The target is a BspA family leucine-rich repeat surface protein from Coriobacteriia, possibly just one domain of it.

Target sequence: MPAIGLPSAIRTACMFRGCRSLTSLDMAGYDLHSAVDLHHMFSECWKLEQVGASTWNIPRASDVNKMFFDCQNLHEDLRHWQLTHLILADGFSLNSPGILVPDGIDNASIRRDR

Our binder is a nanobody, starting from this sequence: QVQLVESGGGSVQAGGSLRLSCAASGSISRIIPAGWYRQAPGKQRELVAAINSDGERYYADFVKGRFTISRDNAKNTVYLQMNSLKPEDTAVYYCKAVVILSPDGGDVELYWGQGTQVTVSS

Predicted starting complex, target first:
Amino acid sequence: MPAIGLPSAIRTACMFRGCRSLTSLDMAGYDLHSAVDLHHMFSECWKLEQVGASTWNIPRASDVNKMFFDCQNLHEDLRHWQLTHLILADGFSLNSPGILVPDGIDNASIRRDR
Amino acid sequence: QVQLVESGGGSVQAGGSLRLSCAASGSISRIIPAGWYRQAPGKQRELVAAINSDGERYYADFVKGRFTISRDNAKNTVYLQMNSLKPEDTAVYYCKAVVILSPDGGDVELYWGQGTQVTVSS
């Protein structure tokens, strides 16, 4: 796969938002070391089963609001993620029962202004 | 090399207003997401408000409706407008921000400010 890591990308927000028919996406081993803003990246990927997110390098992730919102079939163990730059994580894995969440999500879950 | 500098704190009577500023010093590309936190004596630091890179604004339940977070990208500054202040808002207020240090985007760091005191007297 060509340049599959996105080491220069600061924002991956909404990249696959609403890809409701997508069943498979291979991003295992991705280097996302510059990524800060990943909000809604996979929001409403209803049929997605695997993306390989447990293997990512994302040391700077700060906004992960609704990153995996409503990913009803996705199975990812993210408990090894170390989110030391986290600011926002509201709804990170809401309606996504197969996501095992990393530490720190609850402390960054404040509500959006209407 | 880069510092976040808070300003605008001070003493005010209950019901008054203050505007806090958090400016990034040095040569930076921009601030993206940022948050205001506060810490009263003997308490843990708590998130008050945050703004993301798209400008969406988030508030803790205890301050919603009285405070407004905003950002001026041209000045690399984040603001917290604080209205209808109460004595329980007395705390040191800190900003936390992720800054982009290079035009290429590969040099990204998170900083805390030094804090600015807000004192609200009854």

The site lies almost entirely in the target's loops. It mixes hydrophobic residues (Ile10, Val36, Ile87, Leu88) with polar and charged ones (Arg11, His39, Arg60, Asp63, Asn65, His85, Asp90, Arg112). Numbering is sequential along each chain, not by an antibody scheme. Every structure and outcome here is computed, with no experiment to confirm it.

Each mutant carries swaps in the binder and is compared with the current lead, initially the starting design.

## Mutant 1

Problem: What do Arg57Lys and Lys96Ile do to predicted binding?

Solution: It weakens. In the lead, CDR2's Arg57 makes a backbone hydrogen bond with target Asp113, while CDR3's Lys96 hydrogen-bonds to the backbone of target Leu86 and rests against Ile87. The mutant has no reliable pose, so its contacts are unknown. Isoleucine lacks lysine's amine, which may matter, but we cannot separate the swaps.

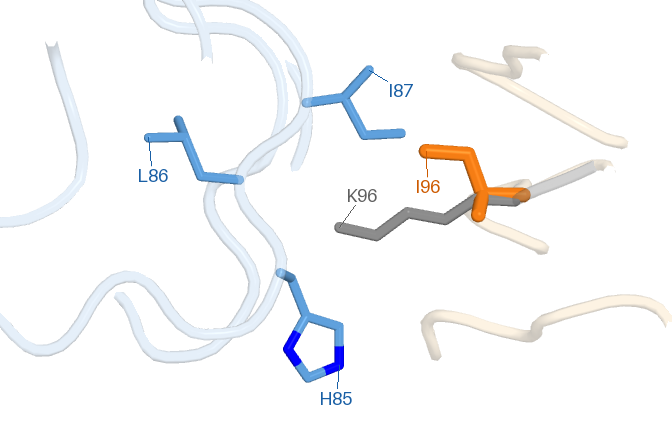
Lys96Ile, laid onto the lead's pose near target His85, Leu86 and Ile87, with the old side chain gray, the new one orange and target residues blue. In every panel, a dashed line is a polar contact in that particular model; the text follows the consensus of the predictions, so the two can differ.

## Mutant 2

Problem: Suppose we claim that Asn52Phe with Tyr59His makes a better binder. Do you agree?

Solution: Disagree; predicted binding is far worse. In CDR2, Asn52 hydrogen-bonds to target Asp63, and Tyr59 pairs backbones with target Arg111 and lies against Asp113. The new pose is uncertain, but a bulky, nonpolar ring would plausibly suit Asp63 poorly.

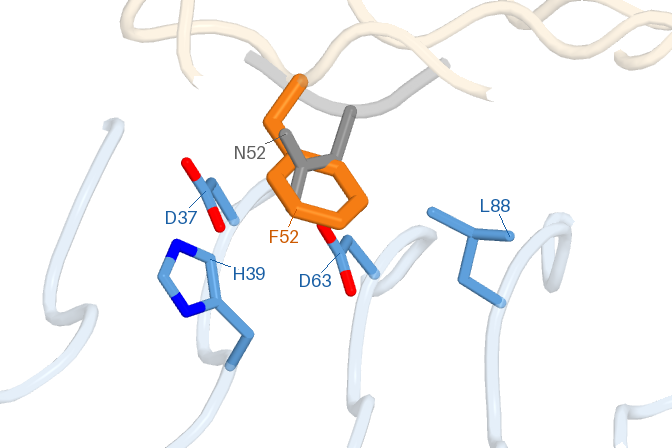
Asn52Phe near target Asp37, His39, Asp63 and Leu88.

## Mutant 3

Problem: Is modelled binding enhanced by Pro33Gly and Ala34Asn?

Solution: No, it is greatly diminished. In CDR1, Pro33 sits against target Val36 and Ser62, and Ala34 grazes target Ile87. No clear pose emerges. Glycine may sacrifice proline's packing and rigidity, while asparagine could crowd a hydrophobic neighbour.

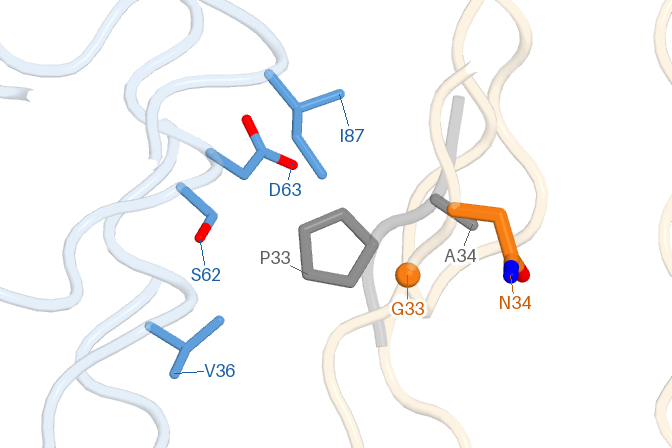
Pro33Gly and Ala34Asn near target Val36, Ser62 and Ile87.

## Mutant 4

Problem: Would Ile100Asp with Val108Gln be expected to bind any differently?

Solution: Yes, much more weakly. Both CDR3 residues lean on target Ile10, and Val108 also meets target Arg60 through packing and a backbone hydrogen bond. The mutant cannot be placed with confidence. A charge and a long amide are probably poor company for Ile10.

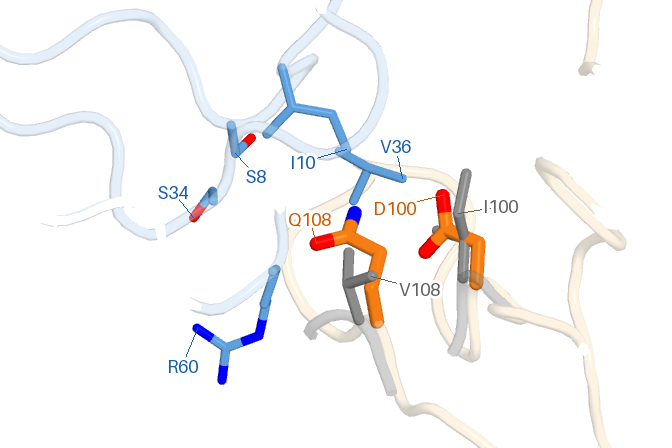
Ile100Asp and Val108Gln near target Ile10, Val36 and Arg60.

## Mutant 5

Problem: Evaluate Ile100Glu with Val108Phe: better, worse or equivalent?

Solution: A worse binder, by prediction, with no dependable pose. The same contacts with target Ile10 and Arg60 are at stake. Keeping position 108 hydrophobic is not enough here, perhaps because the ring is too large or because position 100 is again acidic.

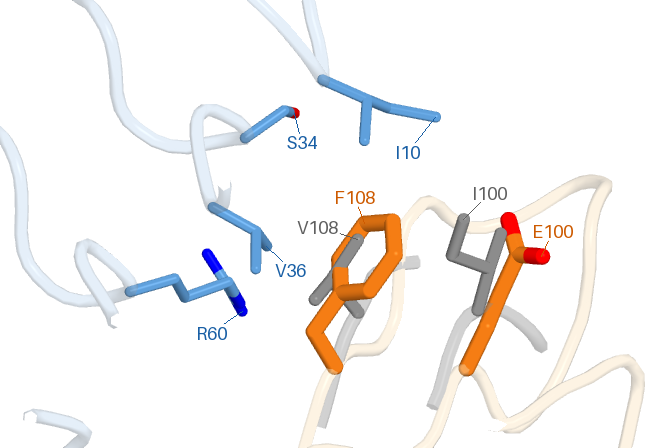
Ile100Glu and Val108Phe near target Ile10, Val36 and Arg60.

## Mutant 6

Problem: Do Ala34Thr and Val98Leu leave predicted binding intact?

Solution: No, they impair it. CDR3's Val98 nestles against target Val36, and Ala34 just reaches target Ile87. Both swaps add bulk, so the fit may be tight here, though the mutant's pose is too uncertain to show it.

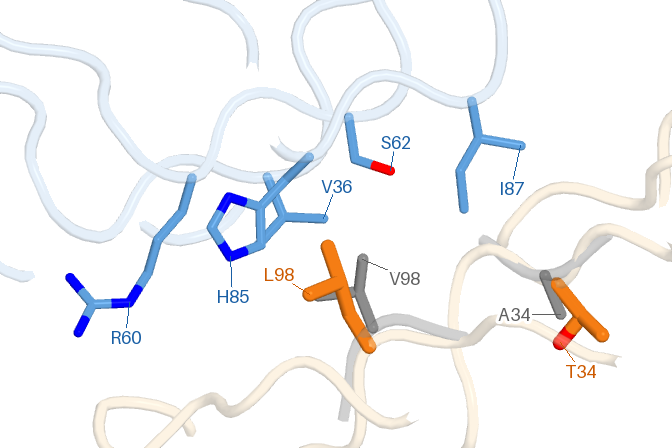
Ala34Thr and Val98Leu near target Val36, His85 and Ile87.

## Mutant 7

Problem: What consequence do Glu56Tyr and Lys96Trp have for modelled binding?

Solution: It becomes weaker. CDR2's Glu56 forms a salt bridge with target Arg112, and Lys96 bonds to the target's Leu86 backbone. The new contacts are unresolved. Tyrosine cannot supply that charge, and rigid tryptophan is unlikely to mimic lysine's reach.

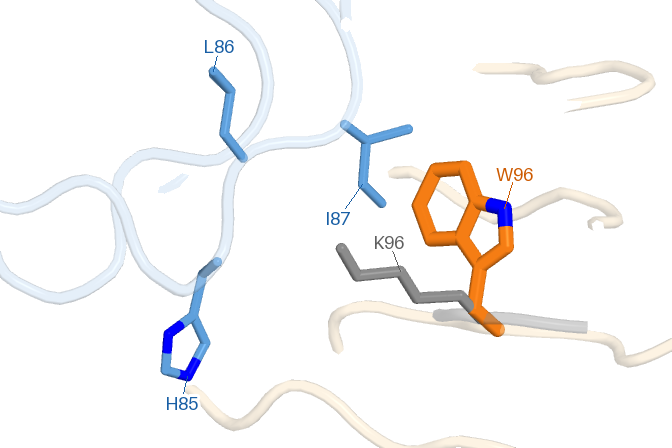
Lys96Trp, laid onto the lead's pose near target His85, Leu86 and Ile87.

## Mutant 8

Problem: Agree or disagree: Pro33Glu with Tyr59Trp beats the current lead?

Solution: Disagree; it is predicted to bind worse, and its pose is doubtful. Glutamate would bring a charge to where Pro33 meets hydrophobic target Val36. Tryptophan could keep Tyr59's backbone bond to target Arg111, but might fit differently against Asp113.

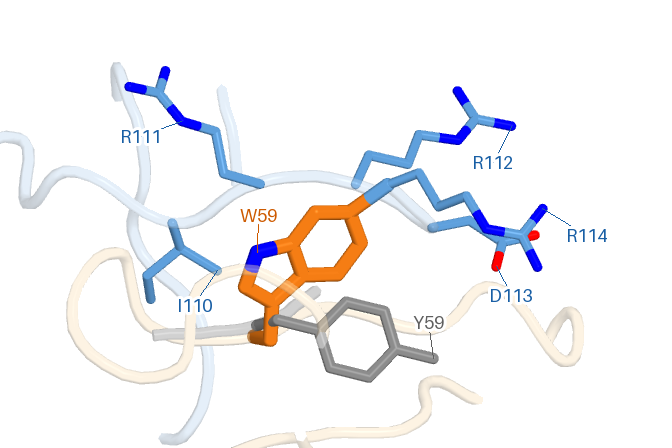
Tyr59Trp near target Arg111, Arg112 and Asp113.

## Mutant 9

Problem: Do Arg57Lys and Lys96Ser enhance predicted binding?

Solution: No, it drops sharply, with no trustworthy pose. This differs from mutant 1 only at position 96, so serine appears to fare worse than isoleucine there. It is probably too short both to bond with target Leu86 and to cover Ile87.

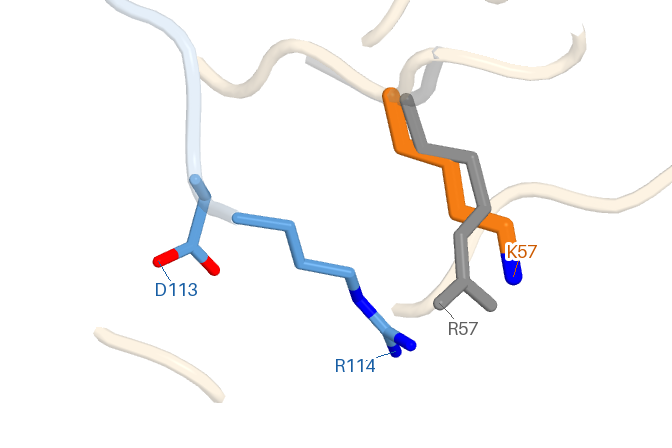
Arg57Lys near target Asp113 and Arg114.

## Mutant 10

Problem: Would Asn52Leu with Leu110Phe change modelled binding?

Solution: Yes, it becomes far weaker, and the pose is unsettled. Leucine is near asparagine's size but cannot make its hydrogen bond to target Asp63. In CDR3, the binder's Leu110 lies against target His85, where a ring may fit less well. Either swap could be responsible.

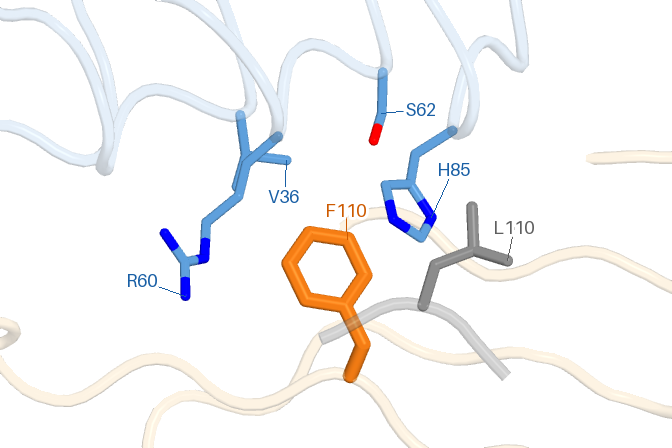
Leu110Phe near target Val36, Arg60 and His85.

## Mutant 11

Problem: How would you rate Lys96Leu with Ile100Val: better, worse or equivalent?

Solution: Far worse in the prediction, with no firm pose. Valine shortens the side chain that meets target Ile10, and leucine cannot hydrogen-bond to target Leu86. Every replacement of Lys96 so far accompanies a loss, suggesting that its long, amine-tipped chain matters.

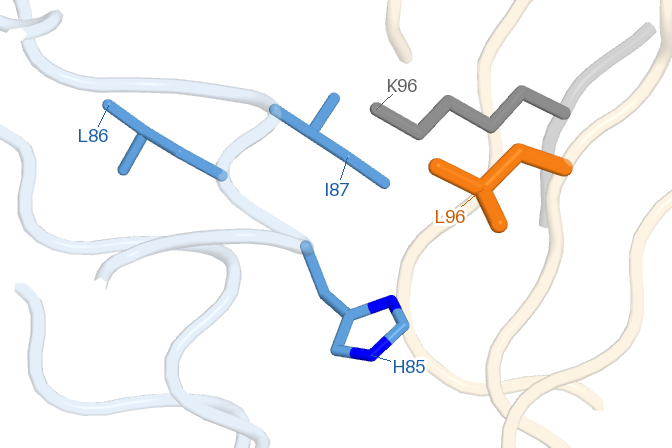
Lys96Leu near target His85, Leu86 and Ile87.

## Mutant 12

Problem: Does predicted binding survive Tyr58Asn and Ser102Ala?

Solution: Yes, and it improves, making this the current lead. CDR2's Tyr58 hydrogen-bonds to target Asn65 and spreads across Leu88, Ile110, Arg111 and Arg112. Asn58 keeps the Asn65 bond and settles against target Asp90 instead. CDR3's position 102 has no lasting contact before or after.

Elsewhere, the binder's Asn52 now packs against target Asp63 and Leu88, while its Leu47 leaves target Ile110 and its Glu56 loses the Arg112 salt bridge. A smaller residue at 58 may let CDR2 seat more closely, although neither swap is tested alone.

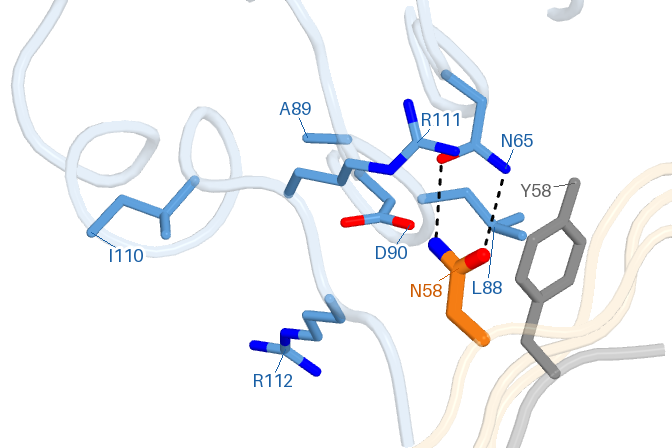
Tyr58Asn near target Asn65, Leu88, Asp90 and Arg112.

## Mutant 13

Problem: What happens to predicted binding with Pro33Arg and Gly35Ala?

Solution: It becomes much weaker, and no convincing pose is found. In the current lead, Pro33 contacts target Val36, Ser62 and Ile87, while neighbouring Gly35 brushes Ile87. Arginine joins glycine and glutamate in faring poorly, consistent with a need for proline's compact ring, though the added methyl at 35 may contribute.

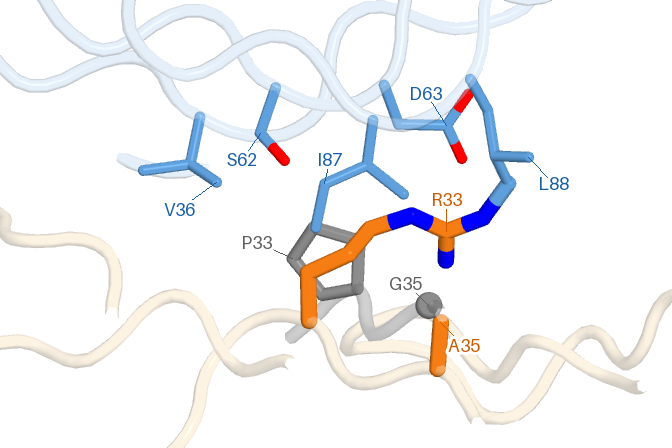
Pro33Arg and Gly35Ala near target Val36, Ser62 and Ile87.

## Mutant 14

Problem: The claim is that Ile32Leu with Glu109Asp binds better. Do you agree?

Solution: Disagree; predicted binding is about equal, so the lead stays. In CDR1, leucine meets target Val36 just as isoleucine does. CDR3's Glu109 has no persistent contact in this lead, and Asp109 only skims target His85. Both swaps preserve the chemistry, which may explain the tie.

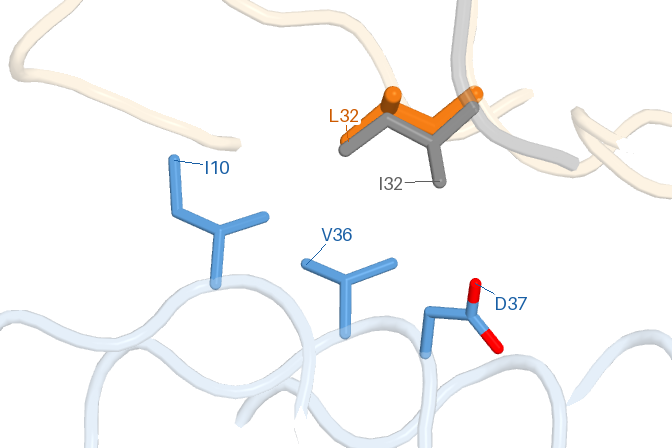
Ile32Leu near target Ile10, Val36 and Asp37.

## Mutant 15

Problem: Is computed binding enhanced by Glu56Arg and Ile100Val?

Solution: No, it is much reduced, and the pose is unclear. Glu56 now makes only glancing contact with target His39, His40, Asn65 and Leu88, where a long positive side chain may be unwelcome. Ile100Val also features in mutant 11, so trimming the contact with target Ile10 is another suspect.

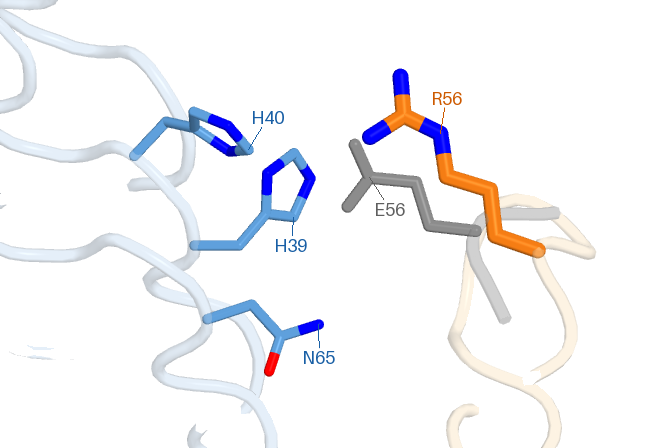
Glu56Arg near target His39, His40 and Asn65.

## Mutant 16

Problem: Should we expect Asn52Leu with Val98Phe to bind differently from the current lead?

Solution: Yes, far more weakly, without a credible pose. Asn52 bonds to target Asp63 and rests on Leu88; leucine could offer only the packing. Phenylalanine enlarges position 98 against target Val36. Both kinds of change have accompanied losses before, so either may be at fault.

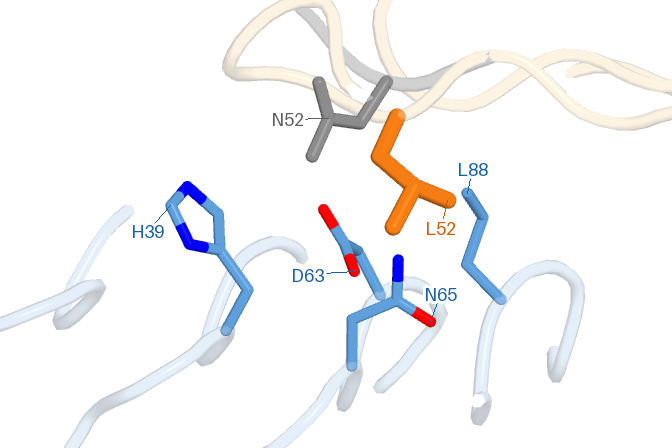
Asn52Leu, laid onto the lead's pose near target Asp63, Asn65 and Leu88.

## Mutant 17

Problem: Judge Ile32Leu with Val108Thr: better, worse or equivalent?

Solution: A far better binder by prediction, and both swaps enter the current lead. Leu32 keeps the contact with target Val36. Thr108 stays against target Ile10 and Val36 but gives up valine's packing and backbone bond with Arg60. The binder's Ile100 also parts from Ile10.

These losses do not explain the gain. Mutant 14's tie hints that Val108Thr matters more, without isolating it. Unlike glutamine or phenylalanine, threonine keeps valine's small, branched shape, which may suit this spot.

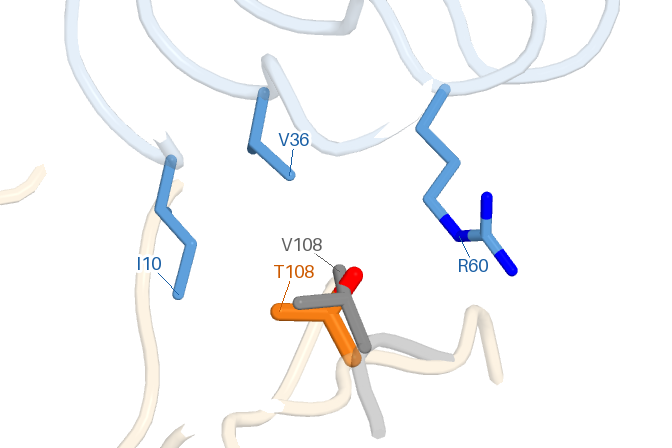
Val108Thr near target Ile10, Val36 and Arg60.

## Mutant 18

Problem: Do Ser29Asp and Asp107Glu leave modelled binding intact?

Solution: Yes, and they improve it, so both pass into the current lead. CDR1's position 29 has no stable target contact either way. CDR3's Asp107 lightly touches target Arg60, whereas Glu107 holds no regular contact. The contacts leave this gain unexplained.

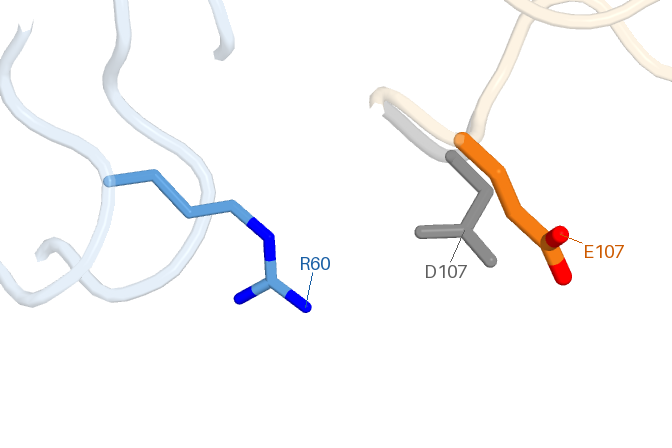
Asp107Glu near target Arg60.

## Mutant 19

Problem: What effect do Ala34Gly and Gly35Ile have on predicted binding?

Solution: It weakens greatly, and the mutant cannot be reliably positioned. Both original residues sit at the edge of target Ile87. Glycine at 34 may loosen the backbone, while isoleucine at 35 may crowd a spot where even alanine accompanies a loss.

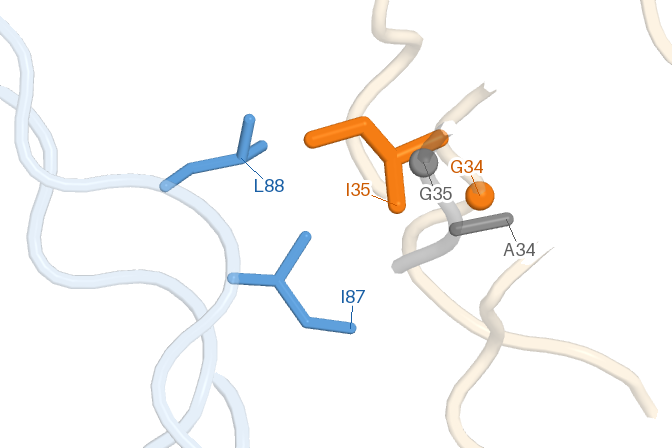
Ala34Gly and Gly35Ile near target Ile87 and Leu88.

## What the target wants

The best design is mutant 18, carrying Ser29Asp, Ile32Leu, Tyr58Asn, Ser102Ala, Asp107Glu and Val108Thr. It is predicted to bind far better than the start, with a confidently modelled interface.

Final sequence: QVQLVESGGGSVQAGGSLRLSCAASGSIDRILPAGWYRQAPGKQRELVAAINSDGERNYADFVKGRFTISRDNAKNTVYLQMNSLKPEDTAVYYCKAVVILAPDGGETELYWGQGTQVTVSS

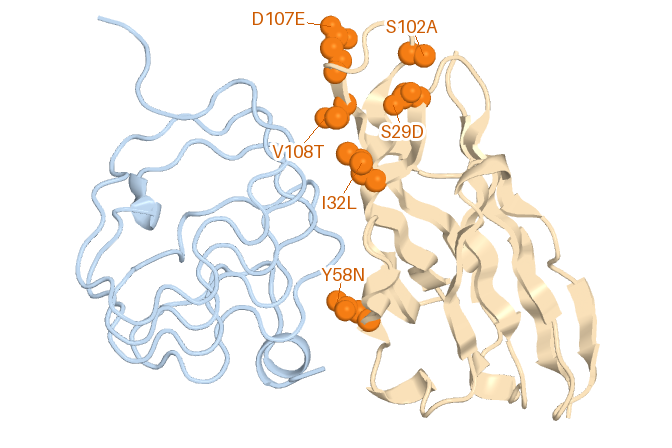
The final complex, with the target pale blue, the binder pale orange and side chains that differ from the start as orange spheres.

The predictions favor modestly sized side chains against the target's hydrophobic loops. The binder's Leu32, Pro33, Val98 and Thr108 surround target Val36, with Pro33 also reaching Ile87 and Thr108 reaching Ile10. Binder Ala50 meets target Leu88, and binder Leu110 meets target His85.

Around this packing, they favor well-placed polar groups: the binder's Asn52 for target Asp63, its Asn58 for target Asn65 and Asp90, and its Lys96 for the target's Leu86 backbone. Binder Asp54 pairs with target Arg11 and His39, and framework Asp61 with target Arg112. Binder Asp54 and Glu56 also lie near like charges, target Asp37 and Asp63 respectively, and no mutant shows a benefit from relieving that.

Because swaps come in pairs, the cautions are inferences. The predictions favor keeping the binder's Pro33, Ala34, Gly35 and Lys96, and also Ile100, despite its lost contact. They argue against nonpolar residues at 52, added bulk at 98, and long or aromatic side chains at 108.